The target is a bacterial thioredoxin-dependent peroxiredoxin.

Target sequence: MTSTQRSPTTGDQAPDFTLPAILDQNKTEGAFRLFDTLNKLNSGGVVLFFYPKDNTPGCTIEAIEFTENLEAFAKAGVMIIGISPDPIKMHHKFIDKQSLQVILVSDEEKTALEAYSVWVEKSMFGRKYMGVERSTFLINSKGTIAKAWRKVKVKGHVDEVLEAALAINV

Starting minibinder: SRSKILEAIVILAKKGLKKAKFMYKVKDVLDKNGASKELIKEVMRVVMKMNGKYDKEYIEKIKKILQ

Predicted complex (target, then binder):
């Protein structure tokens, strides 16, 4: 019997994962497990933002805007986690260069990217390649996806995510 | 103190803030004035519907919640 797995969406249980990350502002390296973090929360949640590549223009703007709004997200009880296929070494450079304060998870093997259906086939000038479809998930403390954004355009996006985060228990 | 909360919300609604910023500032007012989690939830339900804009009917709903 084959199972079919559709793209995770609002109302689904968020796929769990354990991946290398830079965990705090002291740049402590360690394993980030999504459900360990969620289990420590009584209310609120986690934002996962999937982006293609460190230190590219759109990804930089997005990560800086999340950093600039961390106090507001914290007021909602929501932690911000960025995920890309870049190695940890590149995440260190990204944090240093852009003064980021979000947690960054490294998914070189694409396990979380595939579980969230954000590692997709792209086509440019007739050439096909695999890449990250910019996407964001707001996950409540029970592990349910409260809201999903796929094919994200960066302009105005962090405000939309903050609106949803402020409403997570409403 | 609850009249203080209502007055602040009215002032914020008239500033023309973006929805997220309006919501954030209202939540901050509620927190700083010691509002319970239940009161915050009730007020924020109305605040989300206001879209950062002053509206007499929504303000009256908030006033009743704050009583």
């Amino acid at each position: 019997m084959t199972s079919t797995q559709r793209s995770p969406t609002t109302g689904d249980q968020a796929p769990d994962f354990t991946l290398p990350a830079i965990l705090d502002q002291n740049k402590t390296e360690g394993a980030f497990r999504l459900f360990d973090t969620l289990n420590k929360l009584n209310s609120g949640g986690v934002v996962l933002f999937f982006y293609p590549k460190d230190n590219t223009p759109g990804c930089t703007i997005e990560a800086i805007e999340f950093t600039e709004n961390l106090e507001a997200f914290a007021k909602a009880g929501v932690m911000i986690i960025g995920i890309s296929p870049d190695p940890i070494k590149m995440h260190h450079k990204f944090i240093d260069k852009q003064s980021l304060q979000v947690i960054l998870v490294s998914d070189e093997e694409k396990t979380a990217l595939e579980a969230y259906s954000v590692w997709v086939e792209k086509s440019m000038f007739g050439r096909k390649y695999m890449g990250v479809e910019r996407s964001t998930f707001l996950i409540n403390s029970k592990g349910t996806i409260a809201k999903a954004w796929r094919k994200v355009k960066v302009k105005g996006h962090v405000d939309e995510v903050l609106e949803a985060a402020l409403a997570i228990n409403v | 103190s609850r009249s203080k909360i209502l007055e602040a919300i009215v002032i914020l609604a008239k500033k023309g803030l973006k929805k997220a910023k309006f919501m954030y500032k209202v939540k901050d007012v509620l927190d700083k004035n010691g509002a319970s989690k239940e009161l915050i939830k009730e007020v924020m339900r109305v605040v989300m519907k206001m879209n950062g804009k002053y509206d007499k009917e929504y303000i009256e709903k908030i006033k009743k919640i704050l009583q």

All structures and outcomes here were computed, so each verdict reflects a predicted interface and not a measured affinity.

## Candidate 1: Lys27Arg

Lys27, on the binder's second helix, made a hydrogen bond to the backbone of target Lys75. Its replacement by arginine was disfavored by the calculation. The candidate could not be placed reliably, perhaps because a bulkier cation sat poorly beside the target's lysine.

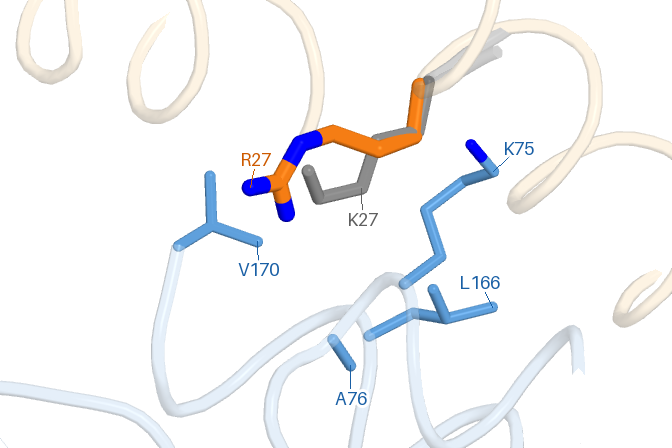
Lys27Arg near target Lys75, Ala76, Leu166 and Val170, with the old side chain gray, the new one orange and target residues blue. Here and below, any dashes link polar atoms that lie close in one sampled model; the text counts only contacts that most of the models share.

## Candidate 2: Ser3Lys

Ser3, in the binder's first helix, had no consistent contact with the target. The predicted effect of lysine was neutral, and the starting design remained the incumbent. The new side chain did not engage the target either.

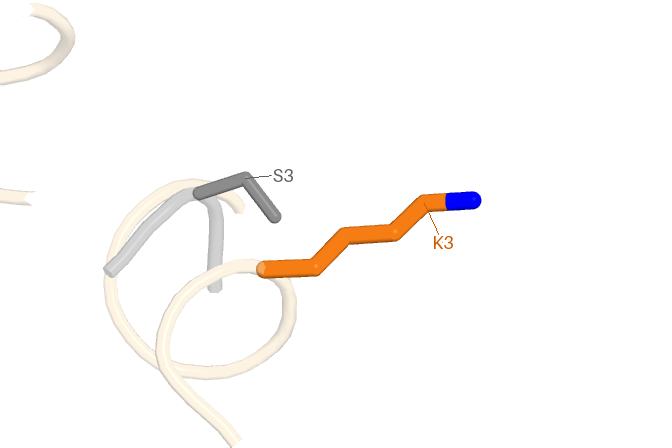
Ser3Lys, with no target residue close enough to draw.

## Candidate 3: Met44Phe

Met44, on the binder's third helix, only grazed target Val170. The calculation disfavored phenylalanine here. No dependable binding mode emerged, possibly because a rigid ring could not adapt to the target's C-terminus as methionine could.

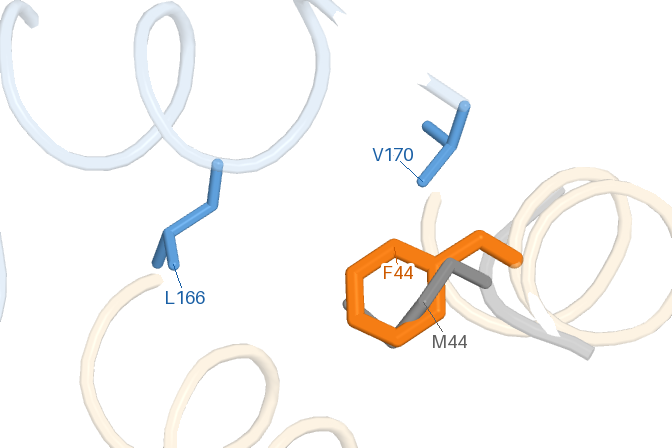
Met44Phe beside target Leu166 and Val170.

## Candidate 4: Lys19Leu

Lys19, at the start of the binder's second helix, lay against target Glu163. With leucine the predicted effect was negative, and the binder's position became uncertain. A short hydrocarbon probably made a poorer neighbor for the carboxylate than a flexible chain ending in an amine.

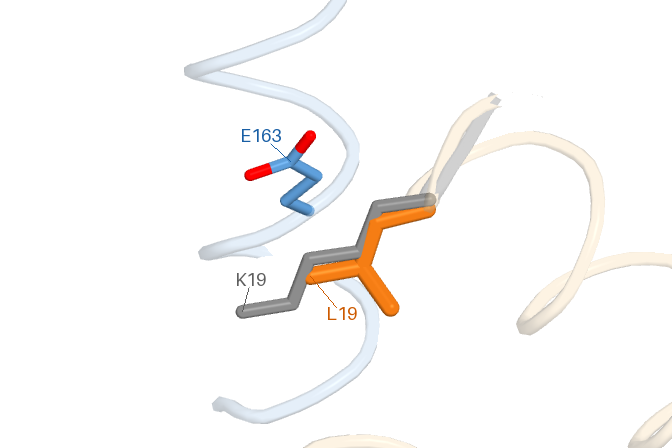
Lys19Leu and target Glu163, with the variant superposed on the earlier design's pose.

## Candidate 5: Ala20Glu

The binder's Ala20 nestled among target Asp159, Leu162 and Glu163. Replacing it with glutamate was disfavored. No convincing complex was obtained, and the likely trouble was both steric and electrostatic: a longer, acidic side chain in a snug site flanked by acids.

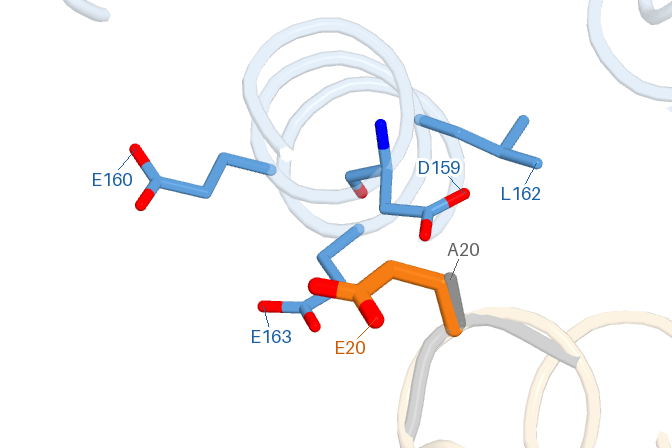
Ala20Glu among target Asp159, Glu160, Leu162 and Glu163, with the variant superposed on the earlier design's pose.

## Candidate 6: Lys27Met

This replacement removed the amine through which binder Lys27 bonded to the backbone of target Lys75. The calculation favored it strongly, and it became the incumbent. Met27 rested against target Lys75 and Leu166, while binder Asp31 gained a salt bridge to Lys75 and binder Met44 settled onto target Val170. A flexible, uncharged chain probably suited the leucine and the aliphatic stem of Lys75, while removing repulsion between like charges.

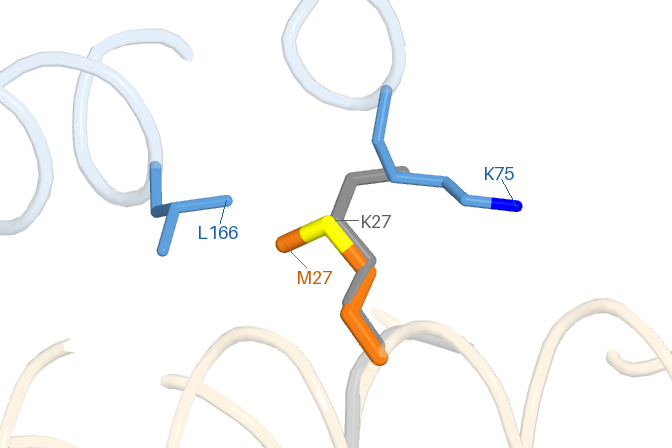
Lys27Met with target Lys75 and Leu166.

## Candidate 7: Lys19Tyr

In the incumbent, binder Lys19 both leaned on target Glu163 and formed a salt bridge with it. The predicted effect of tyrosine was strongly negative. The binding mode was left unresolved, consistent with a need for lysine's charge and flexibility, which neither tyrosine nor leucine supplied.

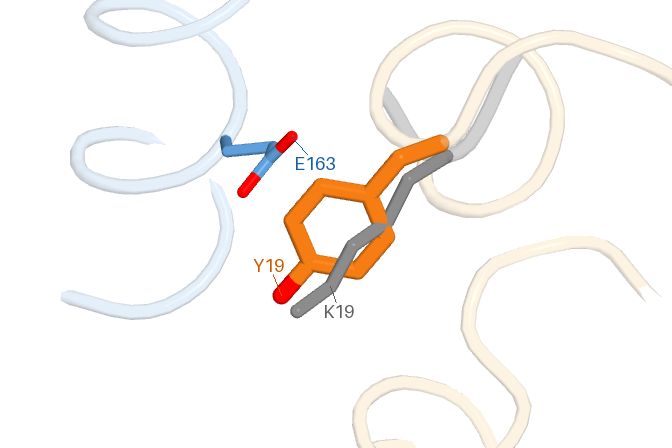
Lys19Tyr and target Glu163, with the variant superposed on the earlier design's pose.

## Candidate 8: Met23Ile

Met23, on the binder's second helix, spanned target Glu163 and Leu166. Isoleucine was heavily disfavored by the calculation. It kept the contact with Leu166 but lost Glu163, suggesting that a shorter, beta-branched side chain could not cover the same stretch of target helix.

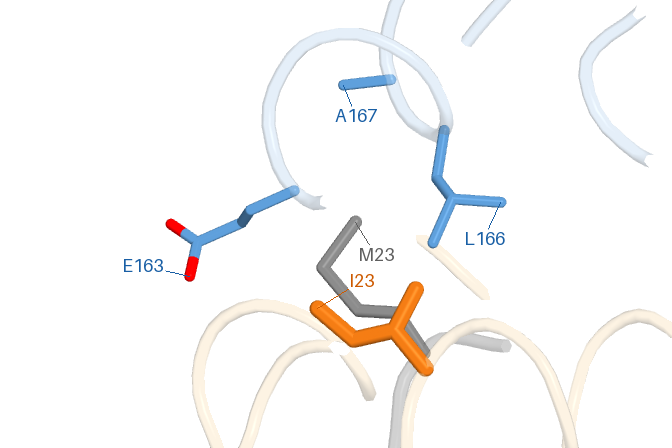
Met23Ile with target Glu163, Leu166 and Ala167.

## Candidate 9: Met23Arg

Arginine next took the place of binder Met23, which lay across target Glu163 and Leu166. The predicted effect was negative. The binder adopted a different pose, with Arg23 hydrogen-bonded to target Asn69 and salt-bridged to Asp159. These polar contacts apparently did not make up for the original fit against Leu166 and Glu163.

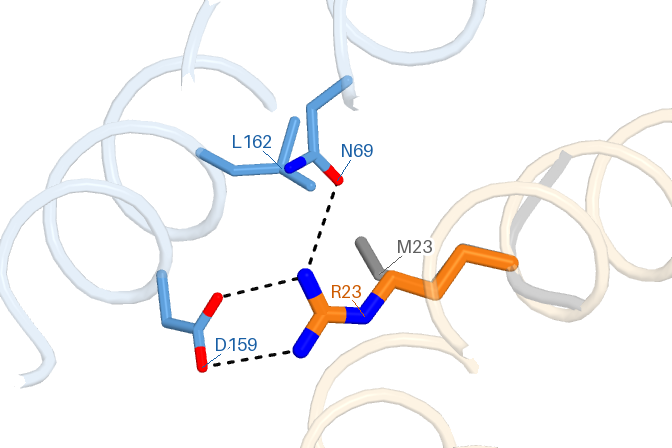
Met23Arg with target Asn69, Asp159 and Leu162, with the old binder superposed on the new pose.

## Candidate 10: Met23Leu

Leucine offered another hydrophobic alternative to binder Met23 and its contacts with target Glu163 and Leu166. It was disfavored, though less severely than isoleucine. Leu23 likewise touched only Leu166, so methionine's unbranched reach seemed to matter in addition to its hydrophobicity.

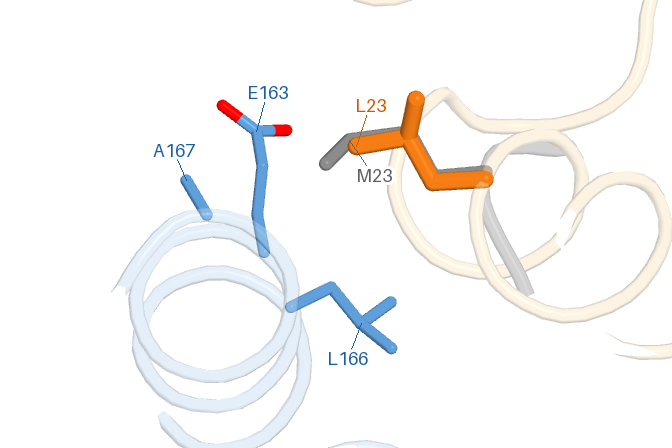
Met23Leu with target Glu163, Leu166 and Ala167.

## Candidate 11: Met27Tyr

The incumbent's Met27 sat against target Lys75 and Leu166. For tyrosine, the predicted effect was negative. The ring touched the same residues, but binder Met44 lost its contact with target Val170. The extra bulk may have shifted the binder enough to loosen that edge of the interface.

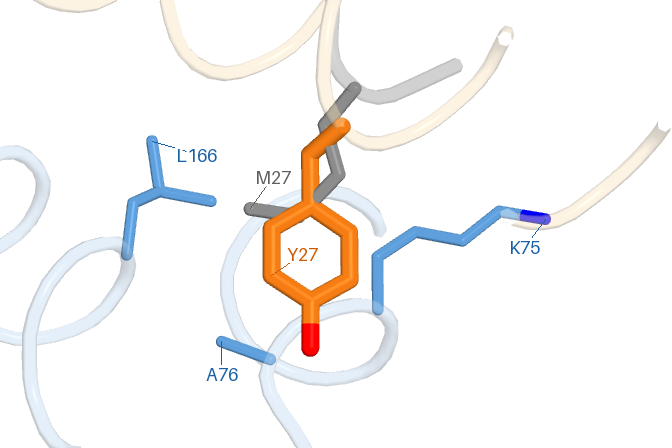
Met27Tyr near target Lys75, Ala76 and Leu166.

## Candidate 12: Tyr24Phe

Tyr24, on the binder's second helix, lay over target Ala72 and Lys75. Removing its hydroxyl was strongly disfavored by the calculation, and the complex could no longer be modelled with confidence. The contacts did not explain this, since the hydroxyl had no identified hydrogen-bond partner on the target.

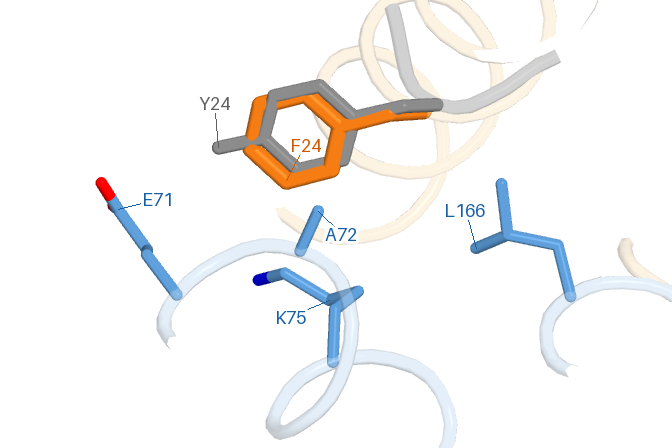
Tyr24Phe near target Glu71, Ala72, Lys75 and Leu166.

## Candidate 13: Lys18Tyr

Lys18, in the loop before the binder's second helix, formed a salt bridge with target Asp159. Tyrosine had a large negative predicted effect. The candidate found no reliable placement, perhaps because the loop could not accommodate an aromatic ring beside the aspartate.

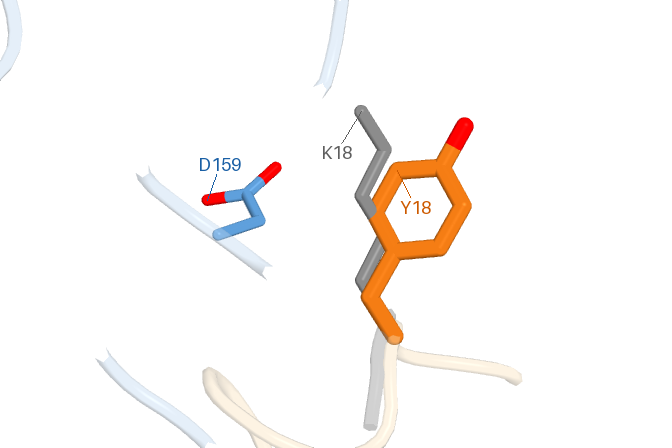
Lys18Tyr beside target Asp159.

## Candidate 14: Met48Phe

Met48, on the binder's third helix, contacted target Ala167 and Val170. The calculation came out heavily against phenylalanine. The docking was uncertain, and as at binder position 44, a stiff ring may have fitted this small hydrophobic patch less well than a pliable chain.

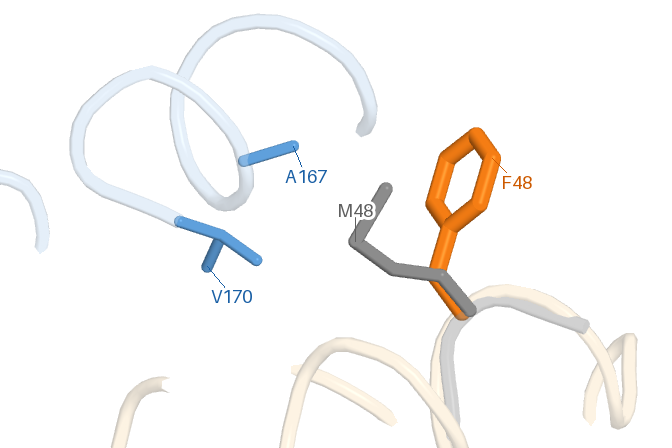
Met48Phe with target Ala167 and Val170.

## Candidate 15: Lys18Ser

Serine replaced binder Lys18, the loop residue paired with target Asp159. The predicted effect was positive, and this candidate became the incumbent, retaining Met27. Ser18 hydrogen-bonded to Asp159, and binder Lys21 gained a salt bridge to the same aspartate. A charge at position 18 was thus dispensable: a small donor probably let the neighboring lysine take over, whereas tyrosine may have crowded the site.

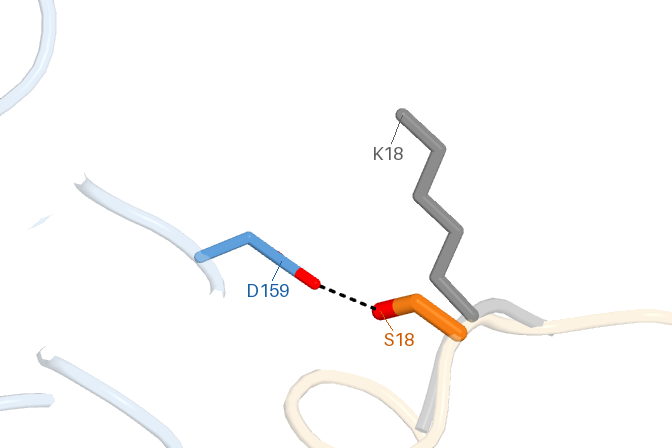
Lys18Ser beside target Asp159.

## Candidate 16: Ala35Gln

Ala35, in the loop after the binder's second helix, had no persistent contact with the target. Glutamine was favored by the calculation and joined Ser18 and Met27 in the incumbent. It made no lasting contact either, so the interface offered no explanation. An effect on the binder's own loop was possible but unproven.

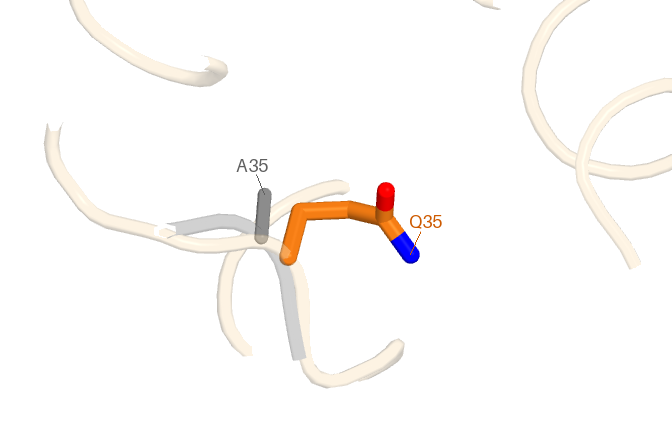
Ala35Gln, with no target residue close enough to draw.

## Candidate 17: Lys19Arg

Binder Lys19 still lay along target Glu163 and formed a salt bridge to it. The predicted effect of arginine was negative. Both interactions survived, so the contacts did not account for the difference. With leucine and tyrosine also disfavored, the site seemed to prefer lysine's shape as well as its charge.

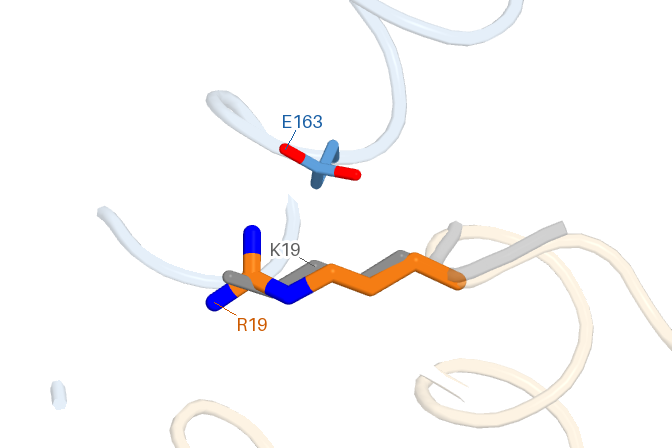
Lys19Arg beside target Glu163.

## Candidate 18: Asp28Leu

Asp28, on the binder's second helix, pressed against target Lys75 and formed a salt bridge with it. The calculation was essentially indifferent to leucine, and the incumbent stood. Leu28 kept the close contact without the charge pair. Hydrophobic contact may have compensated, or binder Asp31 may have sufficed as the lysine's partner.

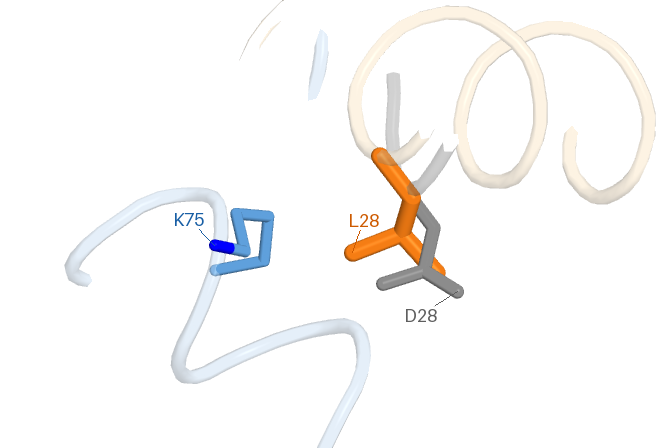
Asp28Leu beside target Lys75.

## The final design

The best design carried Lys18Ser+Lys27Met+Ala35Gln. It was strongly favored over the start, with a confidently predicted interface, and Lys27Met supplied the largest step.

Final sequence: SRSKILEAIVILAKKGLSKAKFMYKVMDVLDKNGQSKELIKEVMRVVMKMNGKYDKEYIEKIKKILQ

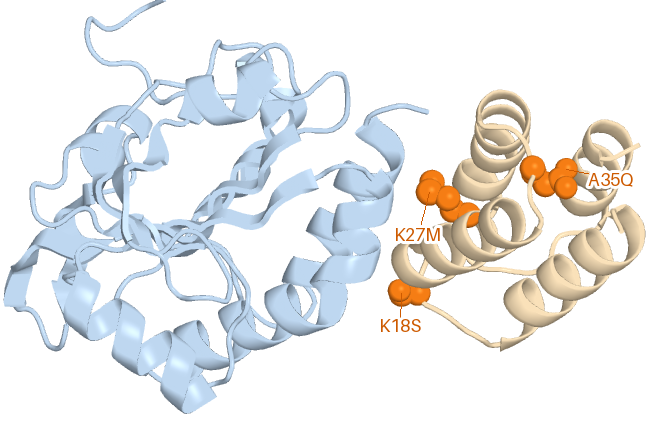
The final complex, with the target pale blue, the binder pale orange and the side chains that differ from the start as orange spheres.

## What the target wants

The predictions favored a binder whose second helix covered target Leu162 and Leu166, with complementary charges on either side. At the center, they favored flexible, unbranched methionines at binder positions 23 and 27, a small alanine at 20, and tyrosine at 24 against target Ala72 and Lys75.

On the acidic side, the calculation preferred binder Lys19 opposite target Glu163, and a small hydrogen-bond donor, Ser18, sharing target Asp159 with binder Lys21. On the basic side, target Lys75 paired with binder Asp28 and Asp31, although the charge at 28 appeared optional. From the binder's third helix, Met44, Arg45 and Met48 covered target Val170, with Met48 also reaching Ala167. Away from the interface, binder Gln35 was favored for reasons that remained unclear.

The predictions argued against new aromatic rings at binder positions 18, 19, 27, 44 and 48, glutamate at 20, positive charge at 23 or 27, and branched side chains at 19 or 23. Even the conservative replacements Lys19Arg and Tyr24Phe were disfavored, so chemical similarity alone was a poor guide to predicted fit.